The starting design was a 94-residue minibinder that had no well-defined way of sitting on its target, a PqqD family protein from Hoeflea (possibly a single domain of it). All structures and binding outcomes described here were computed, and none was measured.

Target sequence: MTLDPQSRFKLSDKATFRSVGDNGVILNTATGQIYSCNSTAEAFLRHMDGHRDLGETADAVCGEFDIEREVLLSDLEELLTYLQSEGVLDHIDAEH

Starting binder sequence: EKRRAFFKPYNYYDKKADDKDIIDMKEFLEEEVKEKEFLTVEPFLEDDKNLIVRLIVNEKKIKDEDWDDIVEIIVDIMEKYKSKIVRIIVDFVD

Co-folded model of the target and the binder:
């Protein structure tokens, strides 16, 4: 599935995120499942505030890390699909 | 090599722990958990070597703001014992 770069996402109300050093942790409070992520994924989740779209969030991460934008976008598509299937991310329709 | 984004369930394998690690962890967490009626933390050994940390959350007592405390406790456990812990489990009770 190809995601629209203007898509926006936020953490589910059932998920709590916290940075751990350079990495991150999400707790799914509905299932008790814990997820850990590397610093690139932590940066993505930190910039994902419900207002920035996927493209803007990816640009912010590329500003912090030496990663090719195409590689990052491919990883983000996989990451977002997984997190949505786990119930820890919500897709937000564009406003206006 | 270039960094790539990963998101995985928290699992570590090939680690060995013993009863001393259980005692150390209980002492480490005592002050953070002592006054939190919504949370009990139970570290234990599976198969005499696999350190499991069970966080038991009381759904009737926990408030929305308390989840930040639970995540901070998980973070503290992960940072101090990341070389030892096989699994952290969150269970719910009422």
């Amino acid at each position: 599935m190809t995601l629209d770069p203007q898509s926006r996402f936020k953490l589910s109300d059932k998920a709590t995120f916290r940075s751990v050093g350079d990495n991150g942790v999400i707790l799914n409070t509905a299932t008790g499942q814990i997820y850990s992520c590397n610093s690139t994924a932590e940066a993505f989740l930190r910039h994902m505030d419900g207002h920035r779209d996927l493209g803007e969030t990816a640009d912010a991460v590329c500003g912090e890390f030496d990663i090719e934008r195409e590689v990052l976008l491919s990883d983000l598509e996989e990451l977002l699909t997984y997190l949505q299937s786990e119930g820890v991310l919500d897709h937000i329709d564009a406003e206006h | 090599e270039k960094r790539r984004a990963f998101f995985k369930p928290y699992n570590y394998y090939d680690k060995k722990a013993d009863d001393k690690d259980i005692i150390d962890m209980k002492e480490f967490l005592e002050e953070e958990v002592k006054e939190k009626e919504f949370l009990t933390v139970e570290p234990f050994l599976e198969d005499d070597k696999n350190l499991i940390v069970r966080l038991i959350v009381n759904e009737k007592k926990i408030k929305d703001e308390d989840w930040d405390d639970i995540v901070e406790i998980i973070v503290d456990i992960m940072e101090k014992y990341k070389s030892k812990i096989v699994r952290i489990i969150v269970d719910f009770v009422d």

Each step mutated the parent sequence, meaning the best binder up to that point, and was compared with it. Mutations always refer to the binder.

The first step, K8R+Y10R, left predicted binding about the same. Both positions lay in the loop after helix 1, where the pair kept one positive charge and added another. The binder still had no settled position, and the mutations were dropped.

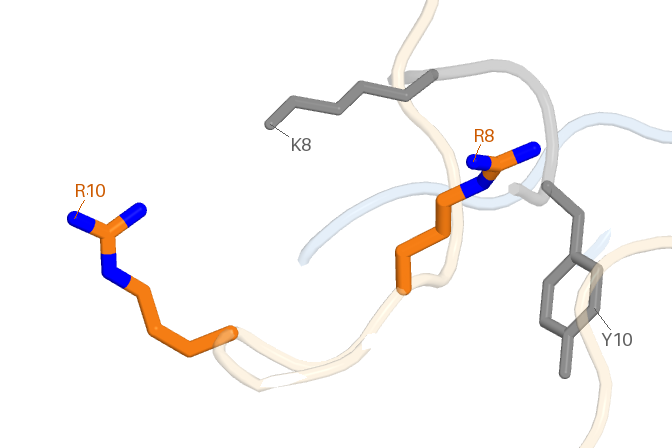
K8R+Y10R, with the old binder overlaid on the new pose and no target residue near enough to draw; in close-ups, old side chains are gray, new ones orange and target residues blue. In every panel, a dashed line is a polar contact in that particular model; the text goes by what most predictions agree on, which may be fewer bonds.

R3N+P9A also made no appreciable difference in silico. Removing a charge from helix 1 and a rigid proline from the loop left the placement uncertain, so the parent sequence stayed.

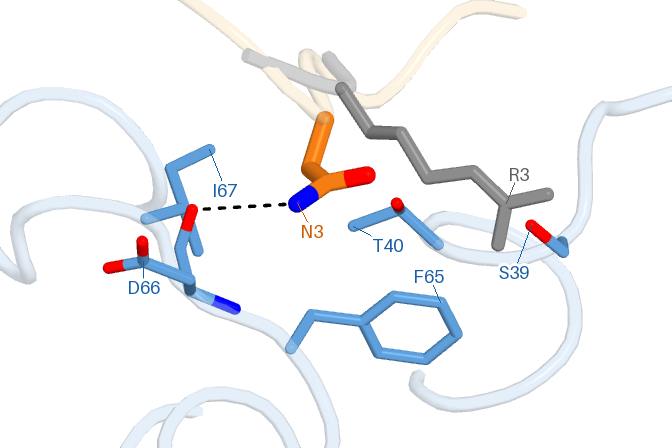
R3N with target residues S39, T40, F65, D66 and I67.

A5V+I74M was predicted to weaken binding and was discarded. It put a β-branched residue into helix 1 and a more flexible one into helix 3, but there were no reliable contacts to explain the decline.

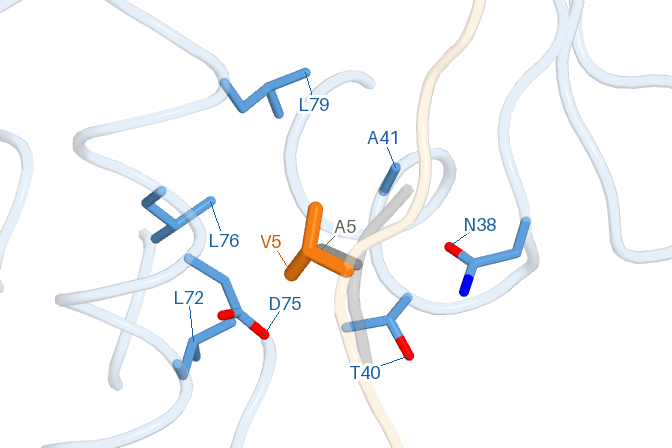
A5V with target residues including N38, T40, A41 and D75.

With K8A+V75I, predicted binding was essentially unchanged. Trimming the loop lysine and enlarging a hydrophobic side chain in helix 3 gave no defined interface, and neither was kept.

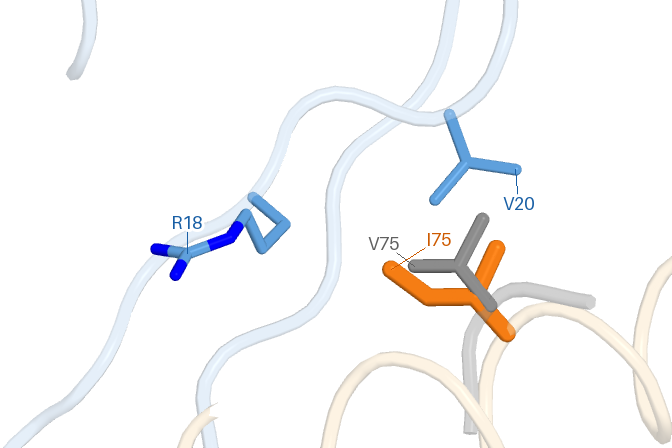
V75I with target residues R18 and V20.

F7L+P9D performed much like the parent sequence in silico. The loop lost an aromatic ring and gained a negative charge, but the binder remained unplaced and the pair was set aside.

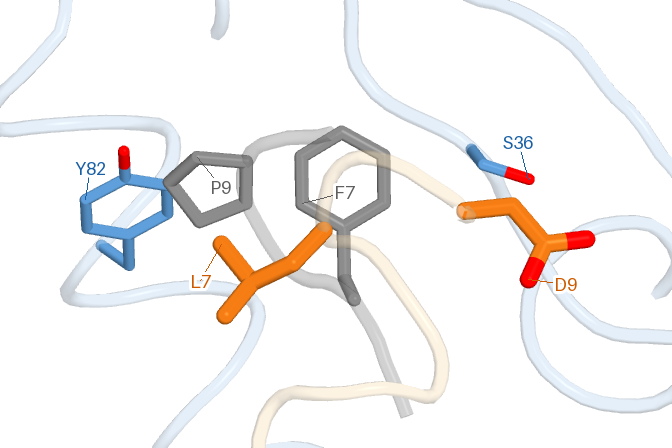
F7L+P9D with target residues S36 and Y82, the old binder overlaid on the new pose.

E72D+I89T was predicted to bind better and became the parent sequence. The binder now adopted a definite pose, with D72 in helix 3 forming a salt bridge to R18 on a target strand. T89, in strand 3, made no consistent contact with the target. The shorter acid may have held the arginine more firmly, although an indirect effect of I89T could not be excluded.

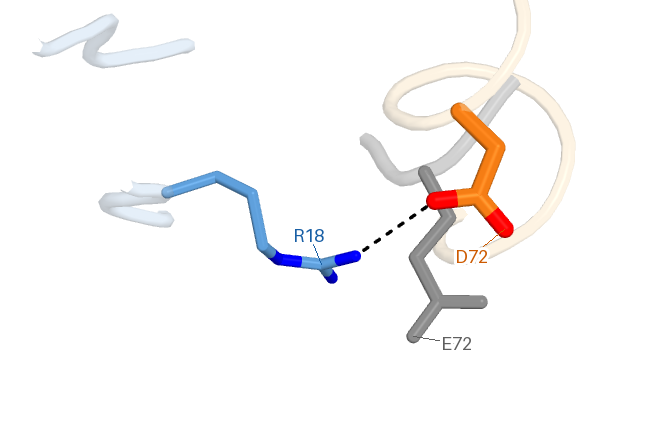
E72D with target residue R18.

F7N+Y10Q probably underperformed in silico and was not kept. Binder F7 had nestled against target C37, L79 and Y82, a largely hydrophobic patch suited to an aromatic ring, whereas the polar asparagine lay against N38 instead. Binder F6 gained contacts with target A41 and D75 but lost its backbone hydrogen bond to N38. Position 10 only grazed target S36 either way, making the lost ring the likelier cause.

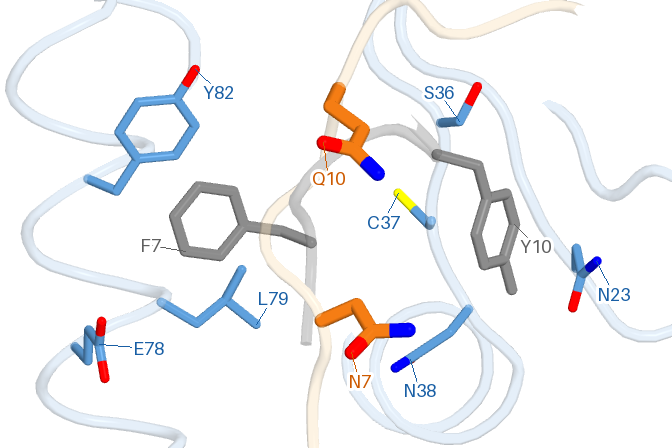
F7N+Y10Q with target residues including S36, C37, N38, L79 and Y82.

F7L+K8V was predicted to diminish binding and was rejected. The pose became uncertain, and with it the contacts of binder F7 with target C37, L79 and Y82. Leucine may have filled that patch less well, but the valine, replacing a lysine that only brushed target S36, could also have been responsible.

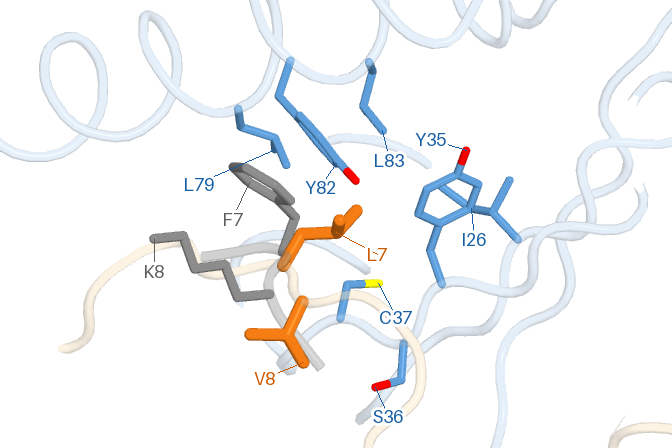
F7L+K8V with target residues including S36, C37, L79 and Y82.

K8I alone was predicted to bind worse, so the parent sequence stood. The binder again lost its defined placement. The lysine's marginal contact with target S36 did not explain this sensitivity.

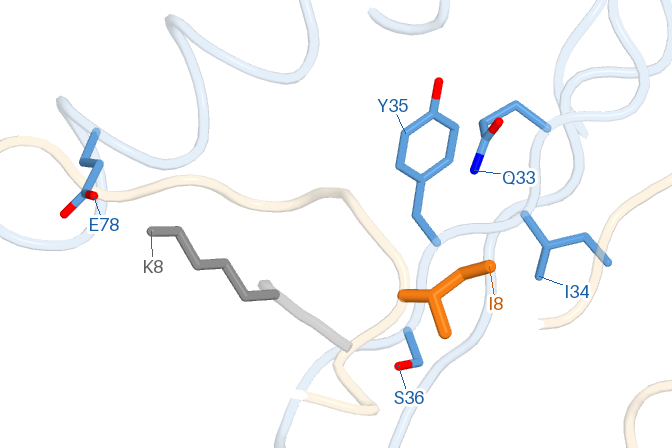
K8I near target residues Q33, I34, Y35, S36 and E78, with the variant overlaid on the earlier design's pose.

A5T+W67K underperformed by a wide margin in silico and was discarded. Binder A5 had sat against target T40 and A41, with a backbone hydrogen bond to D75, while W67 in helix 3 had covered target L27 and T29. No dependable pose remained. Replacing a broad indole with a charged chain plausibly removed a hydrophobic anchor, though β-branched threonine may also have disturbed helix 1.

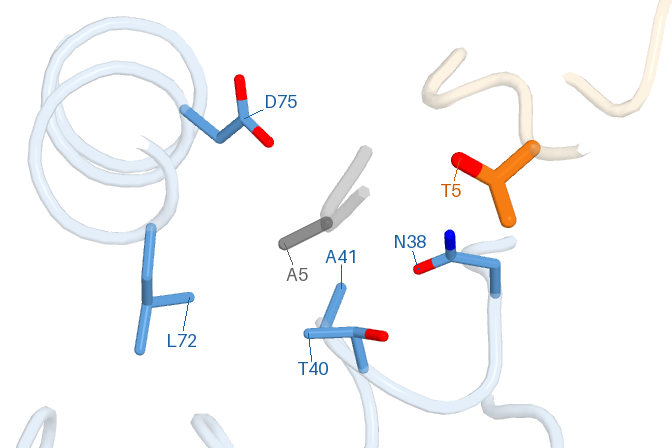
A5T near target residues N38, T40, A41, L72 and D75, with the variant overlaid on the earlier design's pose.

I70V was predicted to strengthen binding and was carried forward. This helix 3 residue made only glancing contact with target L27 before and after, so its contacts did not account for the gain. Losing one methyl group may have let the helix settle differently.

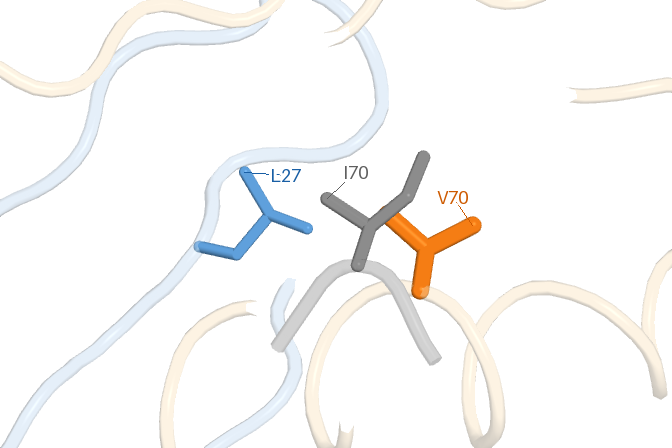
I70V with target residue L27.

K8I+D68E was predicted to bind far worse and was dropped. In the parent sequence, binder K8 had shared a backbone hydrogen bond with target S36, and D68 in helix 3 had formed a salt bridge with target R18. The variant could not be placed reliably. Glutamate kept the charge but may have been too long, although K8I had already been unfavorable by itself in an earlier parent sequence.

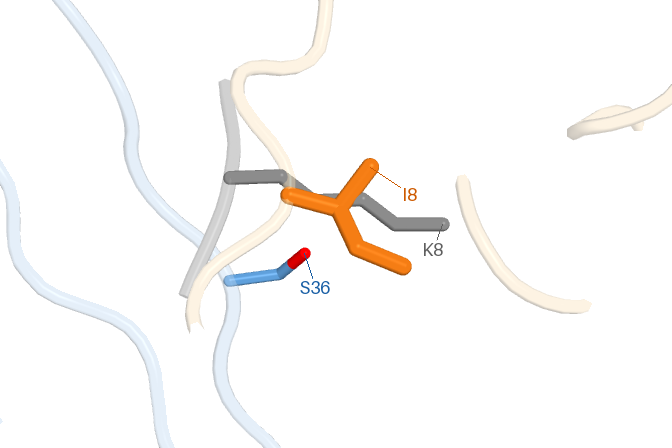
K8I with target residue S36.

R3N+A5K outperformed the parent sequence in silico and replaced it. Binder position 3 exchanged a backbone hydrogen bond to target T40 for contact with Y82. K5 formed salt bridges with D75 and E78 on a target helix, plus a backbone hydrogen bond to N38. Binder F6 moved against target T40, A41 and D75, where A5 had been, while R4 and F6 gave up some contacts with N38. Helix 1 had apparently shifted, and matching a lysine to an acidic surface was a plausible benefit, though the two mutations were not separated.

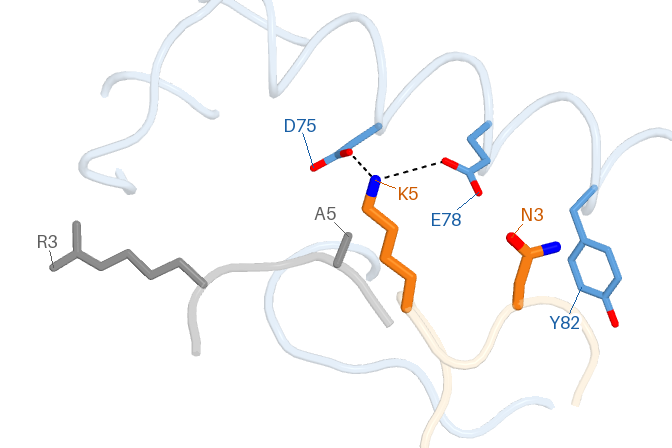
R3N+A5K with target residues D75, E78 and Y82, the old binder overlaid on the new pose.

V71T+T89M was predicted to boost binding, and both mutations were retained. Binder V71, in helix 3, had touched target T16, R18 and L27. Threonine, similar in shape but bearing a hydroxyl, kept T16 and R18, lost L27 and added a hydrogen bond to T16. Position 89 only skimmed target I34 with either side chain, so the new bond was the more visible explanation, if not a proven one.

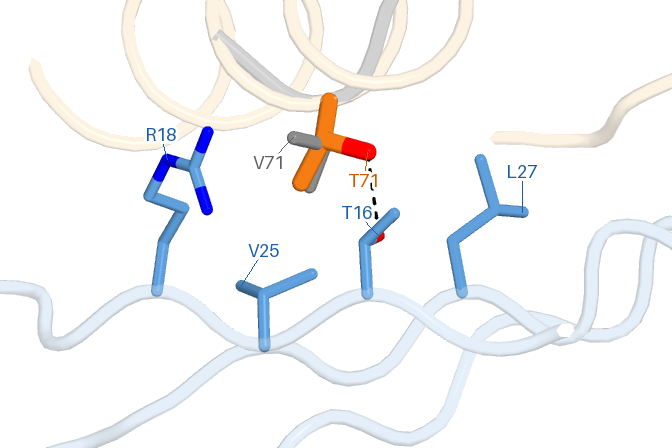
V71T with target residues T16, R18, V25 and L27.

F6S+D68Q was predicted to weaken binding severely and was rejected. Binder F6 had lain among target T40, A41, D75, E78 and L79, with a backbone hydrogen bond to N38, whereas the small serine scarcely reached S36, C37 and N38. Neutral Q68 lost the salt bridge to target R18. Binder K5 also lost its bond to N38 and F7 its contact with Y35, which a new contact between V70 and target L27 evidently did not offset. Either mutation could have been costly, since they affected separate parts of the interface.

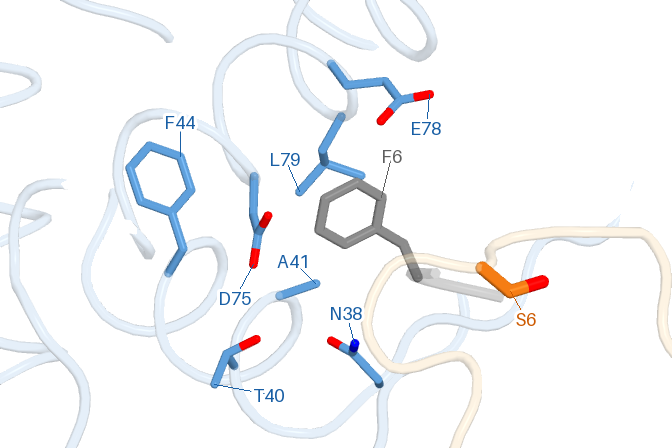
F6S with target residues including N38, T40, A41, D75 and L79.

K8I+F92L was predicted to bind better and was adopted. Binder I8 kept the backbone hydrogen bond to target S36 and added contact with N23, S36, C37 and N38. In strand 3, the smaller L92 stayed against target A30 and T31 but lost G32. Binder F6 traded target E78 for L76, M78 reached V20, and V90 reached L27. Since K8I had featured in unfavorable variants before, either the intervening mutations or F92L may have made it suitable, or F92L may have supplied the gain itself.

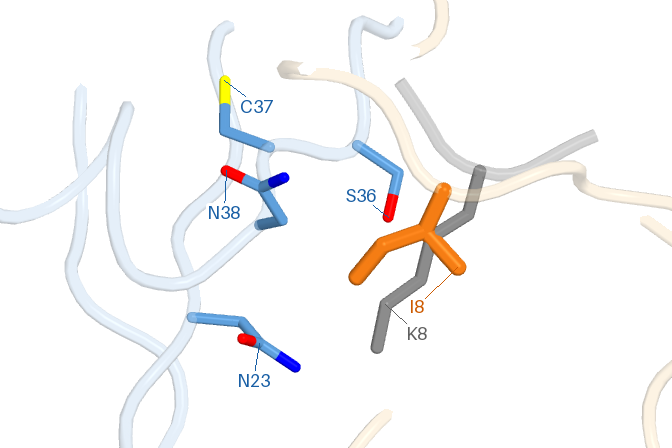
K8I with target residues N23, S36, C37 and N38.

That variant was the best of the run. It had a confidently modelled interface and was predicted to bind far better than the start, from which it differed by R3N+A5K+K8I+I70V+V71T+E72D+I89M+F92L.

Final binder sequence: EKNRKFFIPYNYYDKKADDKDIIDMKEFLEEEVKEKEFLTVEPFLEDDKNLIVRLIVNEKKIKDEDWDDVTDIIVDIMEKYKSKIVRIMVDLVD

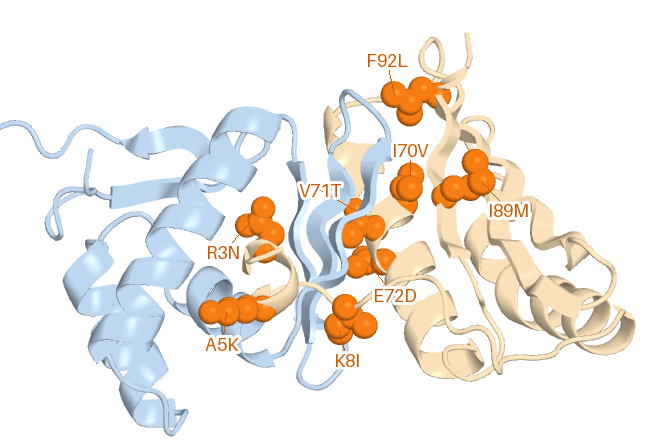
The final complex, with the target pale blue, the binder pale orange and side chains that differ from the start shown as orange spheres.

The predictions favored a binder that engaged both the helices and the strands of this target. On the helical side, they favored aromatic rings at binder positions 6 and 7, lying against target A41, L76, L79 and Y82, with a lysine at position 5 facing D75. Backbone hydrogen bonds from binder positions 6 and 8 to target N38 and S36 held the adjoining stretch.

On the strands, the preferred arrangement flanked target R18 with aspartates at binder positions 68 and 72 and offered target T16 a hydroxyl from position 71. Hydrophobic side chains covered the rest, with binder W67 and V90 on target L27, I74 and I88 on I34, V75 and M78 on V20, and L92 on the A30 and T31 loop. The slightly smaller valine was preferred at binder position 70.

Judging mostly from paired mutations, the changes to avoid were shrinking F6 or F7, putting a charge in place of W67, lengthening or neutralizing D68, and placing a β-branched residue at position 5. Isoleucine at position 8 appeared to depend on its surroundings and was favored only alongside the other changes in the final design.